Side-chain swaps in a minibinder against a DUF982 domain-containing protein

The target was a DUF982 domain-containing protein, with this sequence: MENGPDKGFQQPVVISLDQGGEPIAVRNTRQATDLLLTQWPARRGPRHRDAVDACLKVLDGHRSTVDARNAFIEAAEEAGILVGESAH

The starting design was a minibinder of 84 residues: SVEKEVEEYEKEFRELEKKYGGADYDIRLRLKLFRHILKEFKEEIKSAKSEEAKKELFKEFKKKFKRFLKYLRQELKELEKEEQ

The predicted pose of the binder on its target:
């Protein structure tokens, strides 16, 4: 088990929090973790839980950032804040 | 010093973990994930090149900790409503 450096996403995920509408490009698991834990909209669901779990597993060195990125996208869709993903 | 203040925040975080260690799975998961944020912050402090850099890192960490506490409290209230 390794405590590695911050795990980068291959492509950023763009979200818009409900605070003025400016897009945020989420580029790595650490940034996703911060948003999920400290800035996420009040409504939460199972996709948010899945994303928190995926991010934890990436930071523990047991999962790839692809898994965390996909889970984060689904959580953002659930919360209605997803603006864009790869190829935008 | 920044290091002493960081130790006090780490102590506060550990008290949160102790207080909510028997809480719902969602609460425990959030605490585990925030522990990674804390661990990374401690490494950043160790690697900082100046006292000014340490103070800036600590300022950002304090904002994250305050926001984390706010959102943790909101989650706890939501779970209380679901249980009742």
């Amino acid at each position: 088990m390794e405590n590695g450096p911050d795990k980068g996403f291959q492509q950023p995920v763009v979200i818009s929090l409900d605070q003025g509408g400016e897009p945020i490009a989420v580029r790595n698991t650490r940034q996703a973790t911060d948003l999920l834990l400290t800035q996420w909209p009040a409504r939460r669901g199972p996709r948010h839980r899945d994303a928190v779990d995926a991010c934890l597993k990436v930071l523990d060195g047991h999962r790839s950032t692809v898994d965390a990125r996909n889970a984060f996208i689904e959580a953002a869709e659930e919360a209605g804040i997803l603006v864009g993903e790869s190829a935008h | 010093s920044v290091e002493k203040e960081v130790e006090e925040y780490e102590k506060e975080f550990r008290e949160l973990e102790k207080k909510y260690g028997g809480a719902d799975y969602d609460i425990r998961l959030r605490l585990k994930l925030f522990r990674h944020i804390l661990k990374e912050f401690k490494e950043e402090i160790k690697s900082a090149k100046s006292e000014e850099a340490k103070k800036e890192l600590f300022k950002e960490f304090k904002k994250k900790f305050k926001r984390f506490l706010k959102y943790l409290r909101q989650e706890l209230k939501e779970l209380e409503k679901e249980e009742q």

The site was mostly helical, with a hydrophobic patch formed by target T33, L37, V52, C55, L56 and L59, bordered by the charged R30, D34, R44, R49, D53 and D60. The binder's second helix lay across the patch, while its third ran past target D34, T38, Q39 and W40. All structures and binding outcomes here were computed, and none was measured. Each round began from the best design so far, called the reference.

Round 1. L79E replaced a leucine in the binder's third helix that had no consistent contact with the target. The complex bearing this swap was predicted to be looser than the starting one, which remained the reference. The variant could not be placed on the target with confidence, and the contacts did not explain why. The leucine may have supported the binder's own fold.

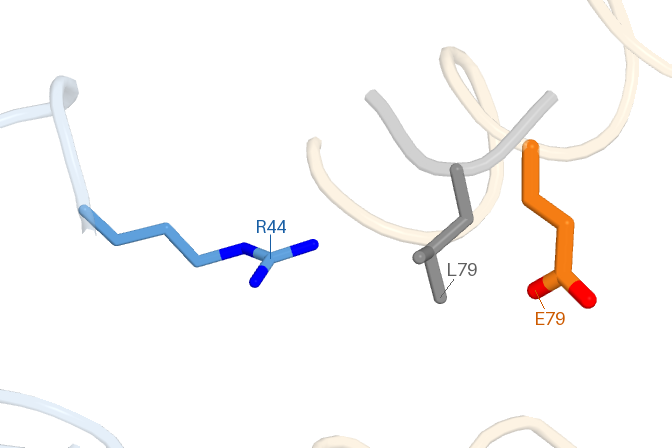
Binder L79E is overlaid on the earlier pose near target R44, with the old side chain gray, the new one orange and the target residue blue. Here and below, any dashes link polar atoms that lie close in one sampled model; only those that persist from model to model count as bonds in the text.

Round 2. K32R exchanged one basic residue for another in the binder's second helix, where the lysine rested against target L56. Following this swap, the binder was predicted to bind more strongly, and it became the reference. The arginine kept the L56 contact. Its longer reach may have suited nearby target D60, although a salt bridge between them appeared only in later models.

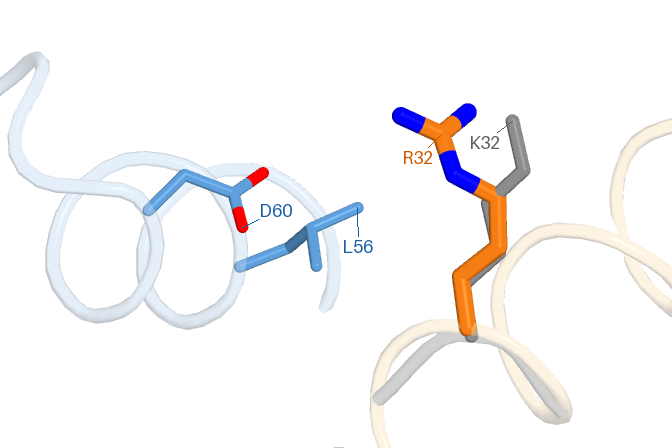
Binder K32R is shown with target L56 and D60.

Round 3. R67G removed a side chain in the binder's third helix that lay against target T38. Judged against the reference, it conferred diminished predicted binding and was dropped. Glycine only grazed target L37 and T38, and binder Y71 traded its contacts with target T38 and Q39 for L37. Lost packing and glycine's poor helix propensity could both have contributed.

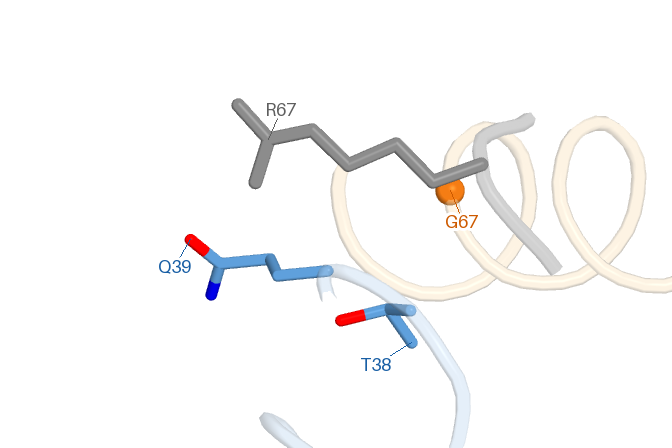
Binder R67G is shown beside target T38 and Q39.

Round 4. L33M altered the binder's second-helix leucine that sat among target T33, L37, V52, C55 and L56. The resulting complex was predicted to be far looser, and the reference stood. No reliable binding arrangement emerged. Methionine is also hydrophobic, but longer and more flexible, which suggested that the patch favored leucine's compact, branched shape.

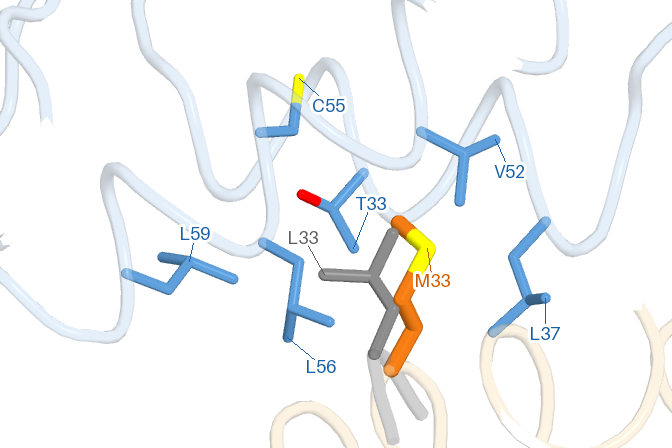
Binder L33M is shown among target T33, L37, V52, C55, L56 and L59.

Round 5. F68Y added a hydroxyl to a ring in the binder's third helix that contacted target L37. With this swap, the binder was expected to bind far more weakly, so phenylalanine stayed. The variant's position on the target was uncertain. A hydroxyl is costly to bury without a hydrogen-bond partner, and it may have disturbed either the interface or the binder's core.

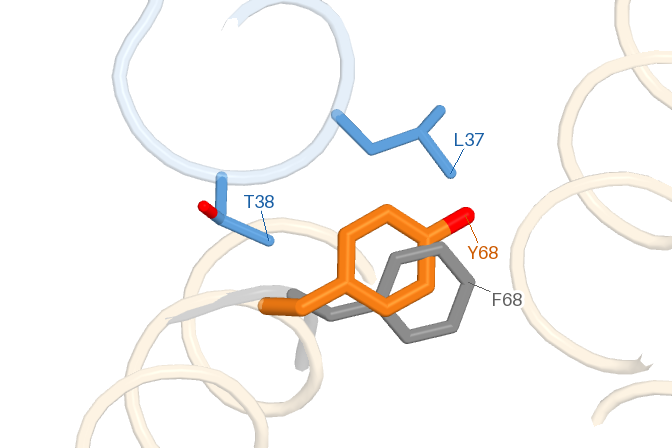
Binder F68Y is overlaid on the earlier pose beside target L37 and T38.

Round 6. R30S+I37V+Q74E changed both contacting helices of the binder. In the second, binder R30 lay against target L37 and close to the like charge of target R44, while binder I37 touched target T33. In the third, binder Q74 only brushed target R44. Relative to the reference, the combination conferred improved predicted binding, and all three swaps were carried forward. Binder S30 made only light contact with target L37 and V52, as did binder V37 with target T33 and D34, but binder E74 formed a salt bridge with R44. Binder Y71 also left target T38 and Q39 for L37 and H48. Replacing repulsion with attraction around R44 was a plausible explanation, though no swap was tested alone.

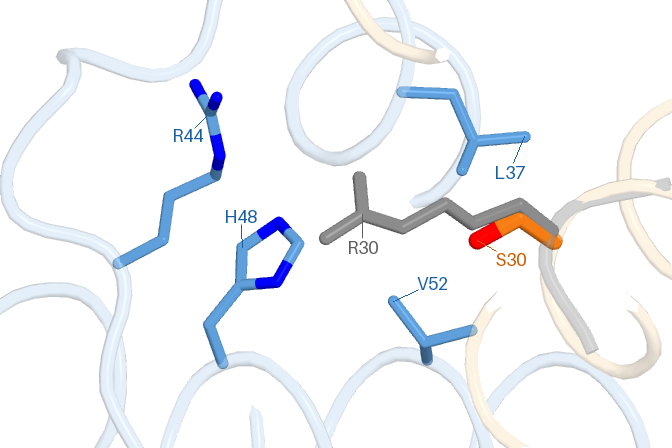
Binder R30S is shown with target L37, R44, H48 and V52.

Round 7. R67H put a histidine where the binder's arginine met target T38. The modelled complex was likely looser than with the reference, and the swap was set aside. Histidine still touched T38, so the contacts did not account for the loss. A short, rigid ring may have suited this helical position less well than a flexible chain.

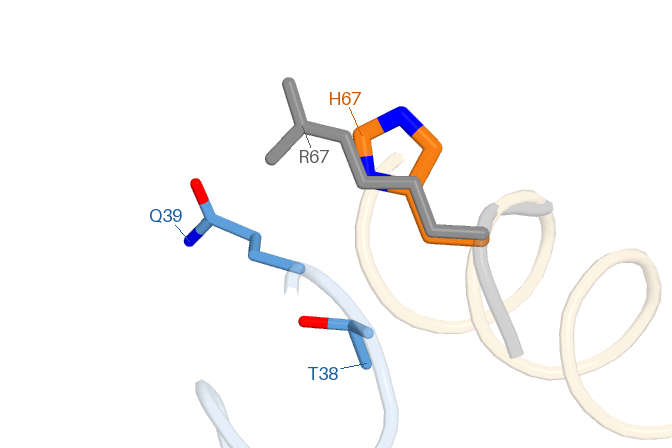
Binder R67H is shown beside target T38 and Q39.

Round 8. L33F introduced an aromatic ring in place of the binder leucine surrounded by target T33, L37, V52, C55 and L56. Following the swap, predicted binding was far weaker, and leucine was retained. The variant found no dependable placement. The ring was probably too bulky for the space, consistent with shape mattering here as well as hydrophobicity.

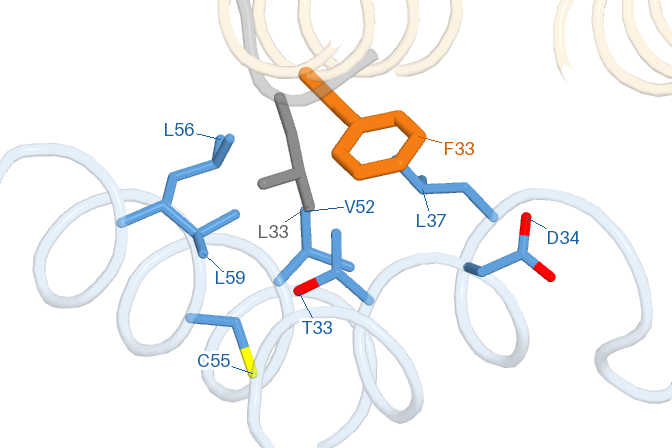
Binder L33F is shown among target T33, D34, L37, V52, C55, L56 and L59.

Round 9. Y71I replaced the binder's third-helix tyrosine, which by then lay against target L37, R44 and H48. Judged against the reference, it greatly diminished computed binding and was rejected. The model was too uncertain to assign new contacts. A shorter, beta-branched side chain presumably could not cover the surface that the flat ring had spanned.

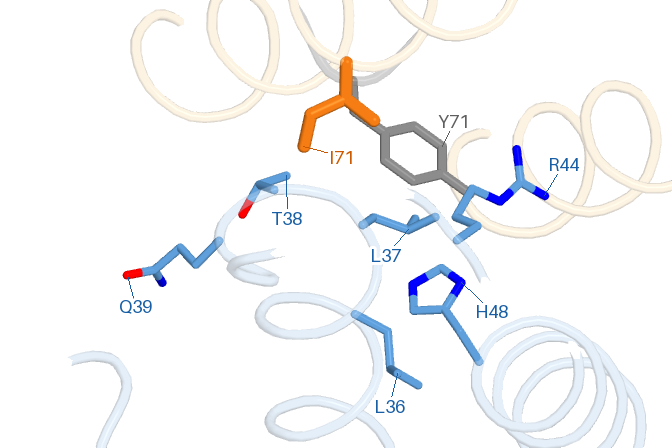
Binder Y71I is shown with target L36, L37, T38, Q39, R44 and H48.

Round 10. F34I changed a phenylalanine in the binder's second helix that leaned on target L37. The complex carrying it was predicted to be much looser, leaving the reference unchanged. No well-defined docking resulted. Isoleucine preserved hydrophobic character, so the loss probably reflected the ring's size and shape, whether against L37 or within the binder.

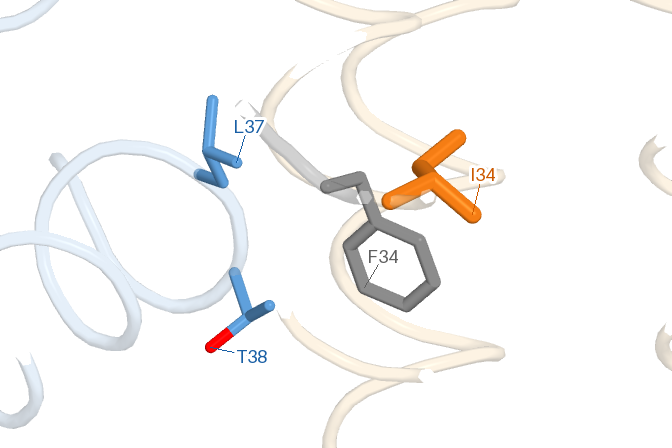
Binder F34I is overlaid on the earlier pose near target L37 and T38.

Round 11. L29W+L33A+Y71T enlarged one binder side chain and shortened two. L29, in the second helix, had touched target D53; L33 had filled the hydrophobic patch; and Y71 had met target L37, R44 and H48. After these swaps, the binder was expected to bind far more weakly, and none was kept. Its placement was unresolved. Added bulk at binder position 29 and lost packing at the other two were all possible causes, which this round could not separate.

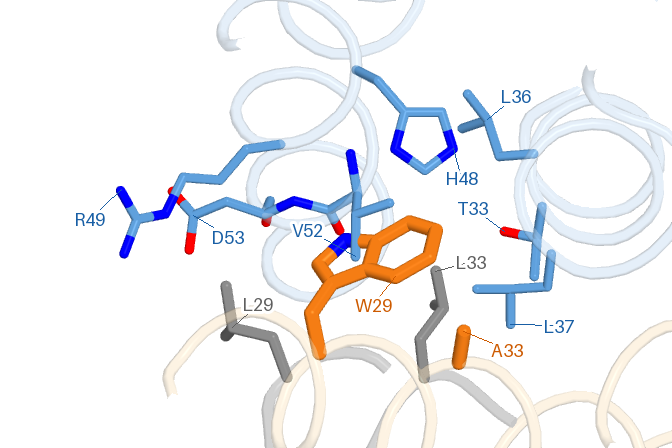
Binder L29W+L33A is overlaid on the earlier pose with target T33, L36, L37, H48, R49, V52 and D53.

Round 12. D26E+E40D+F68V altered two acids in the binder's second helix and a ring in its third. Binder D26 and E40 had formed salt bridges with target R49 and R30, respectively, and F68 had contacted target L37. Compared with the reference, the set conferred much poorer predicted binding and was discarded. It gave no trustworthy model of the complex. Charge was conserved, so altered salt-bridge reach or loss of the ring might have been responsible.

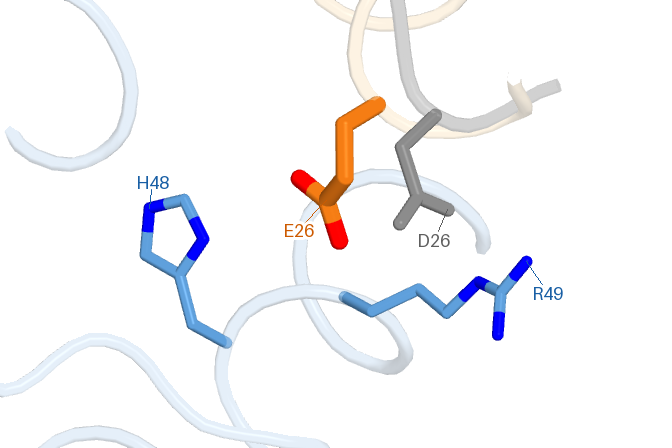
Binder D26E is overlaid on the earlier pose beside target H48 and R49.

Round 13. L29W alone put a tryptophan where the binder's leucine met target D53. This complex was predicted to be far looser than the reference complex, and the swap was dropped. The binder could not be positioned reliably, perhaps because the large indole kept its second helix from seating. This swap could thus have sufficed for the loss in round 11, although that did not clear its companions.

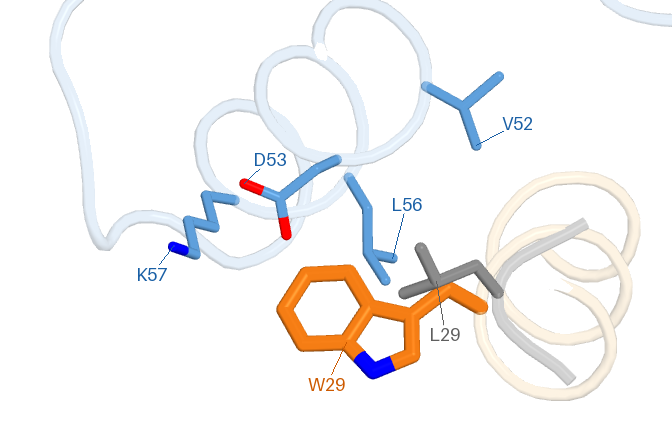
Binder L29W is shown with target V52, D53, L56 and K57.

Round 14. R32I+E44Y+R67E replaced three charged binder residues. R32 had rested on target L56 and paired with D60, E44 in the second helix no longer had a persistent partner, and R67 had touched target T38. Following these swaps, computed binding was far weaker, and the reference was kept. No convincing bound arrangement remained. Losing the D60 salt bridge or adding an acid near target D34 could have hurt, but the effects were not isolated.

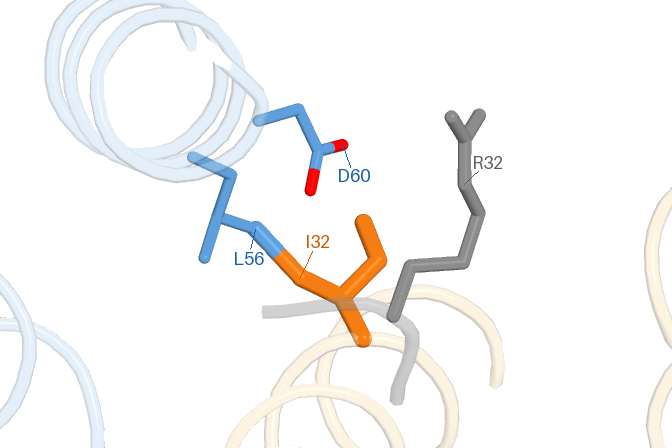
Binder R32I is shown with target L56 and D60.

Round 15. R67Q substituted a neutral amide for the binder arginine beside target T38. Judged against the reference, it conferred essentially no change in predicted binding and was not adopted. Glutamine maintained the T38 contact. Taken with glycine and histidine, this suggested that a flexible, helix-friendly side chain mattered more here than positive charge.

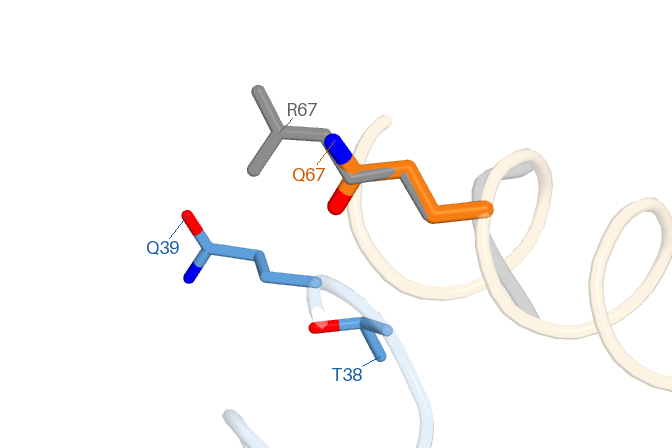
Binder R67Q is shown beside target T38 and Q39.

Round 16. L29A cut the binder leucine that touched target D53 back to a methyl group. The complex bearing it was predicted to be far tighter, and this variant became the reference. Alanine only skimmed target V52 and L56, but binder Y25, one helical turn away, now settled against D53. Together with the tryptophan result, this suggested that bulk at position 29 obstructed the fit, and that trimming it let Y25 reach an acid poorly matched by leucine.

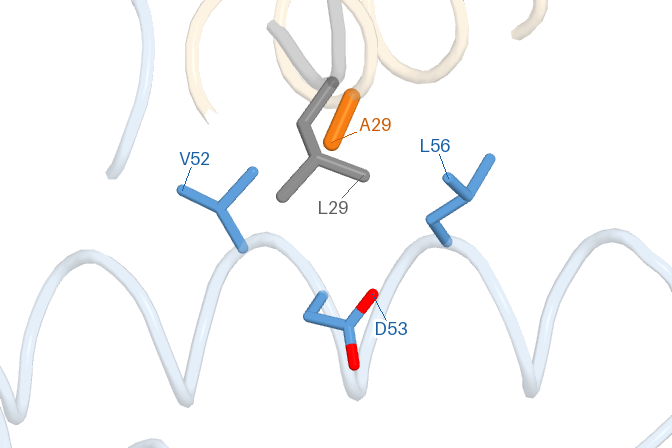
Binder L29A is shown with target V52, D53 and L56.

Round 17. D24N neutralized a binder loop residue that had no lasting contact with the target. Afterward, the binder was predicted to bind about as strongly as before, so the reference stood. Asparagine likewise found no regular partner, as seemed reasonable for a position outside the interface. The salt bridge from binder R32 to target D60 disappeared, hinting that this pairing was not essential.

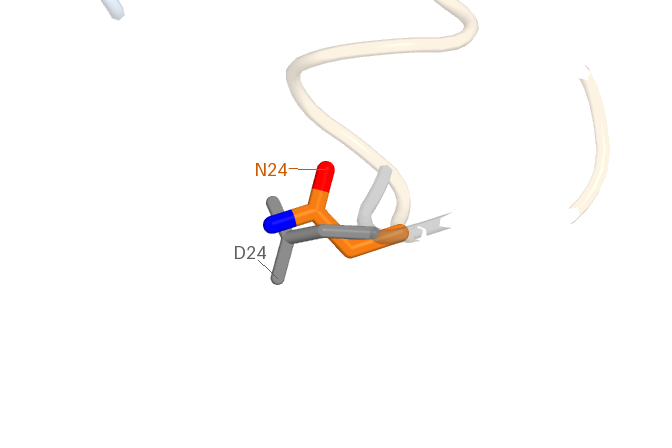
Binder D24N is shown with no target residue close enough to be drawn.

Round 18. Y71R put a positive charge in place of the binder ring that spanned target L37, R44 and H48. Against the reference, it conferred diminished predicted binding and was not kept. Arginine contacted target L37 and W40 and hydrogen-bonded to the W40 backbone, but it sat near the like charge of R44 and lacked the H48 contact. Repulsion probably added to the cost of losing the ring, a cost already suggested by isoleucine.

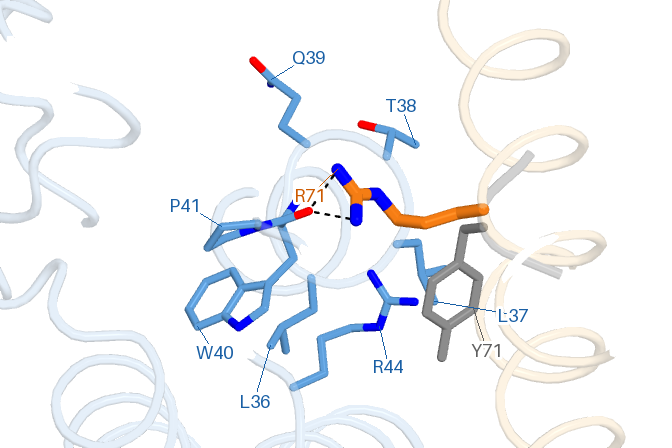
Binder Y71R is shown with target L36, L37, T38, Q39, W40, P41 and R44.

Round 19. L33F was tried again, now alongside binder A29, with the leucine still nestled among target T33, L37, V52, C55 and L56. The complex was predicted to be far looser than with the reference, and the swap was rejected. The binder shifted, and its phenylalanine contacted target R30, T33, D34, L37 and L59. Binder Y25 lost its packing and hydrogen bond with target D53 and moved to R49 and V52. Binder D26 stopped packing against target R49, while binder R67 gained a salt bridge to target D34. The ring apparently did not fit the leucine's place in this background either.

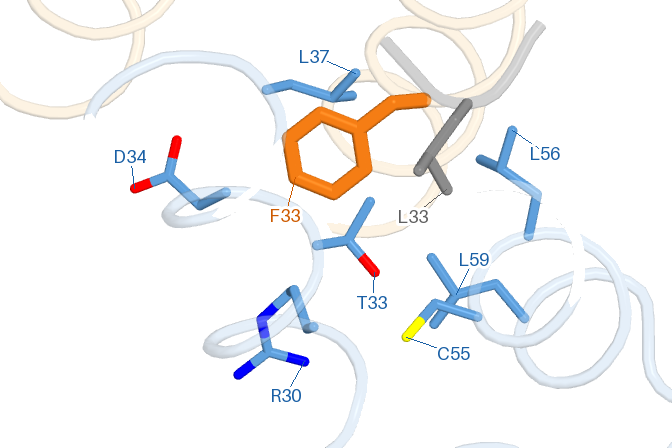
Binder L33F is shown among target R30, T33, D34, L37, C55, L56 and L59.

The best design overall came from round 16. It carried L29A+R30S+K32R+I37V+Q74E, had a confidently modelled interface, and was predicted to bind far more strongly than the start.

Its sequence was: SVEKEVEEYEKEFRELEKKYGGADYDIRASLRLFRHVLKEFKEEIKSAKSEEAKKELFKEFKKKFKRFLKYLREELKELEKEEQ

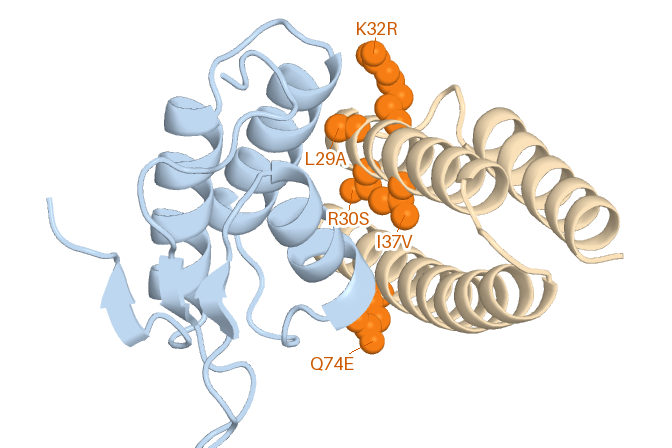
The whole final complex is shown with the target pale blue, the binder pale orange and the side chains that differ from the start as orange spheres.

For this target, the predictions favored a closely fitted hydrophobic center. Binder L33 sat among target T33, L37, V52, C55 and L56, while binder F34, F68 and Y71 gathered around target L37, with Y71 also reaching R44 and H48. A small residue was favored at binder position 29, apparently leaving room for Y25 to hydrogen-bond to target D53.

Around that center, the favored design matched the target's charges. Binder D26 paired with target R49, E40 with target R30, and both E74 and E75 with target R44. Binder K64 paired with target D34, while binder R32 and H36 lay against target L56 and L59, respectively, and both engaged D60. Binder position 67, beside target T38, accepted arginine or glutamine about equally.

The predictions argued against methionine or phenylalanine at binder position 33, bulk at 29, loss of the ring at 34 or 71, a hydroxyl at 68, and glycine or histidine at 67. Positive charge near target R44 also appeared unfavorable, and the predicted loss with binder L79E cautioned against assuming that a hydrophobic residue without target contacts was free to change.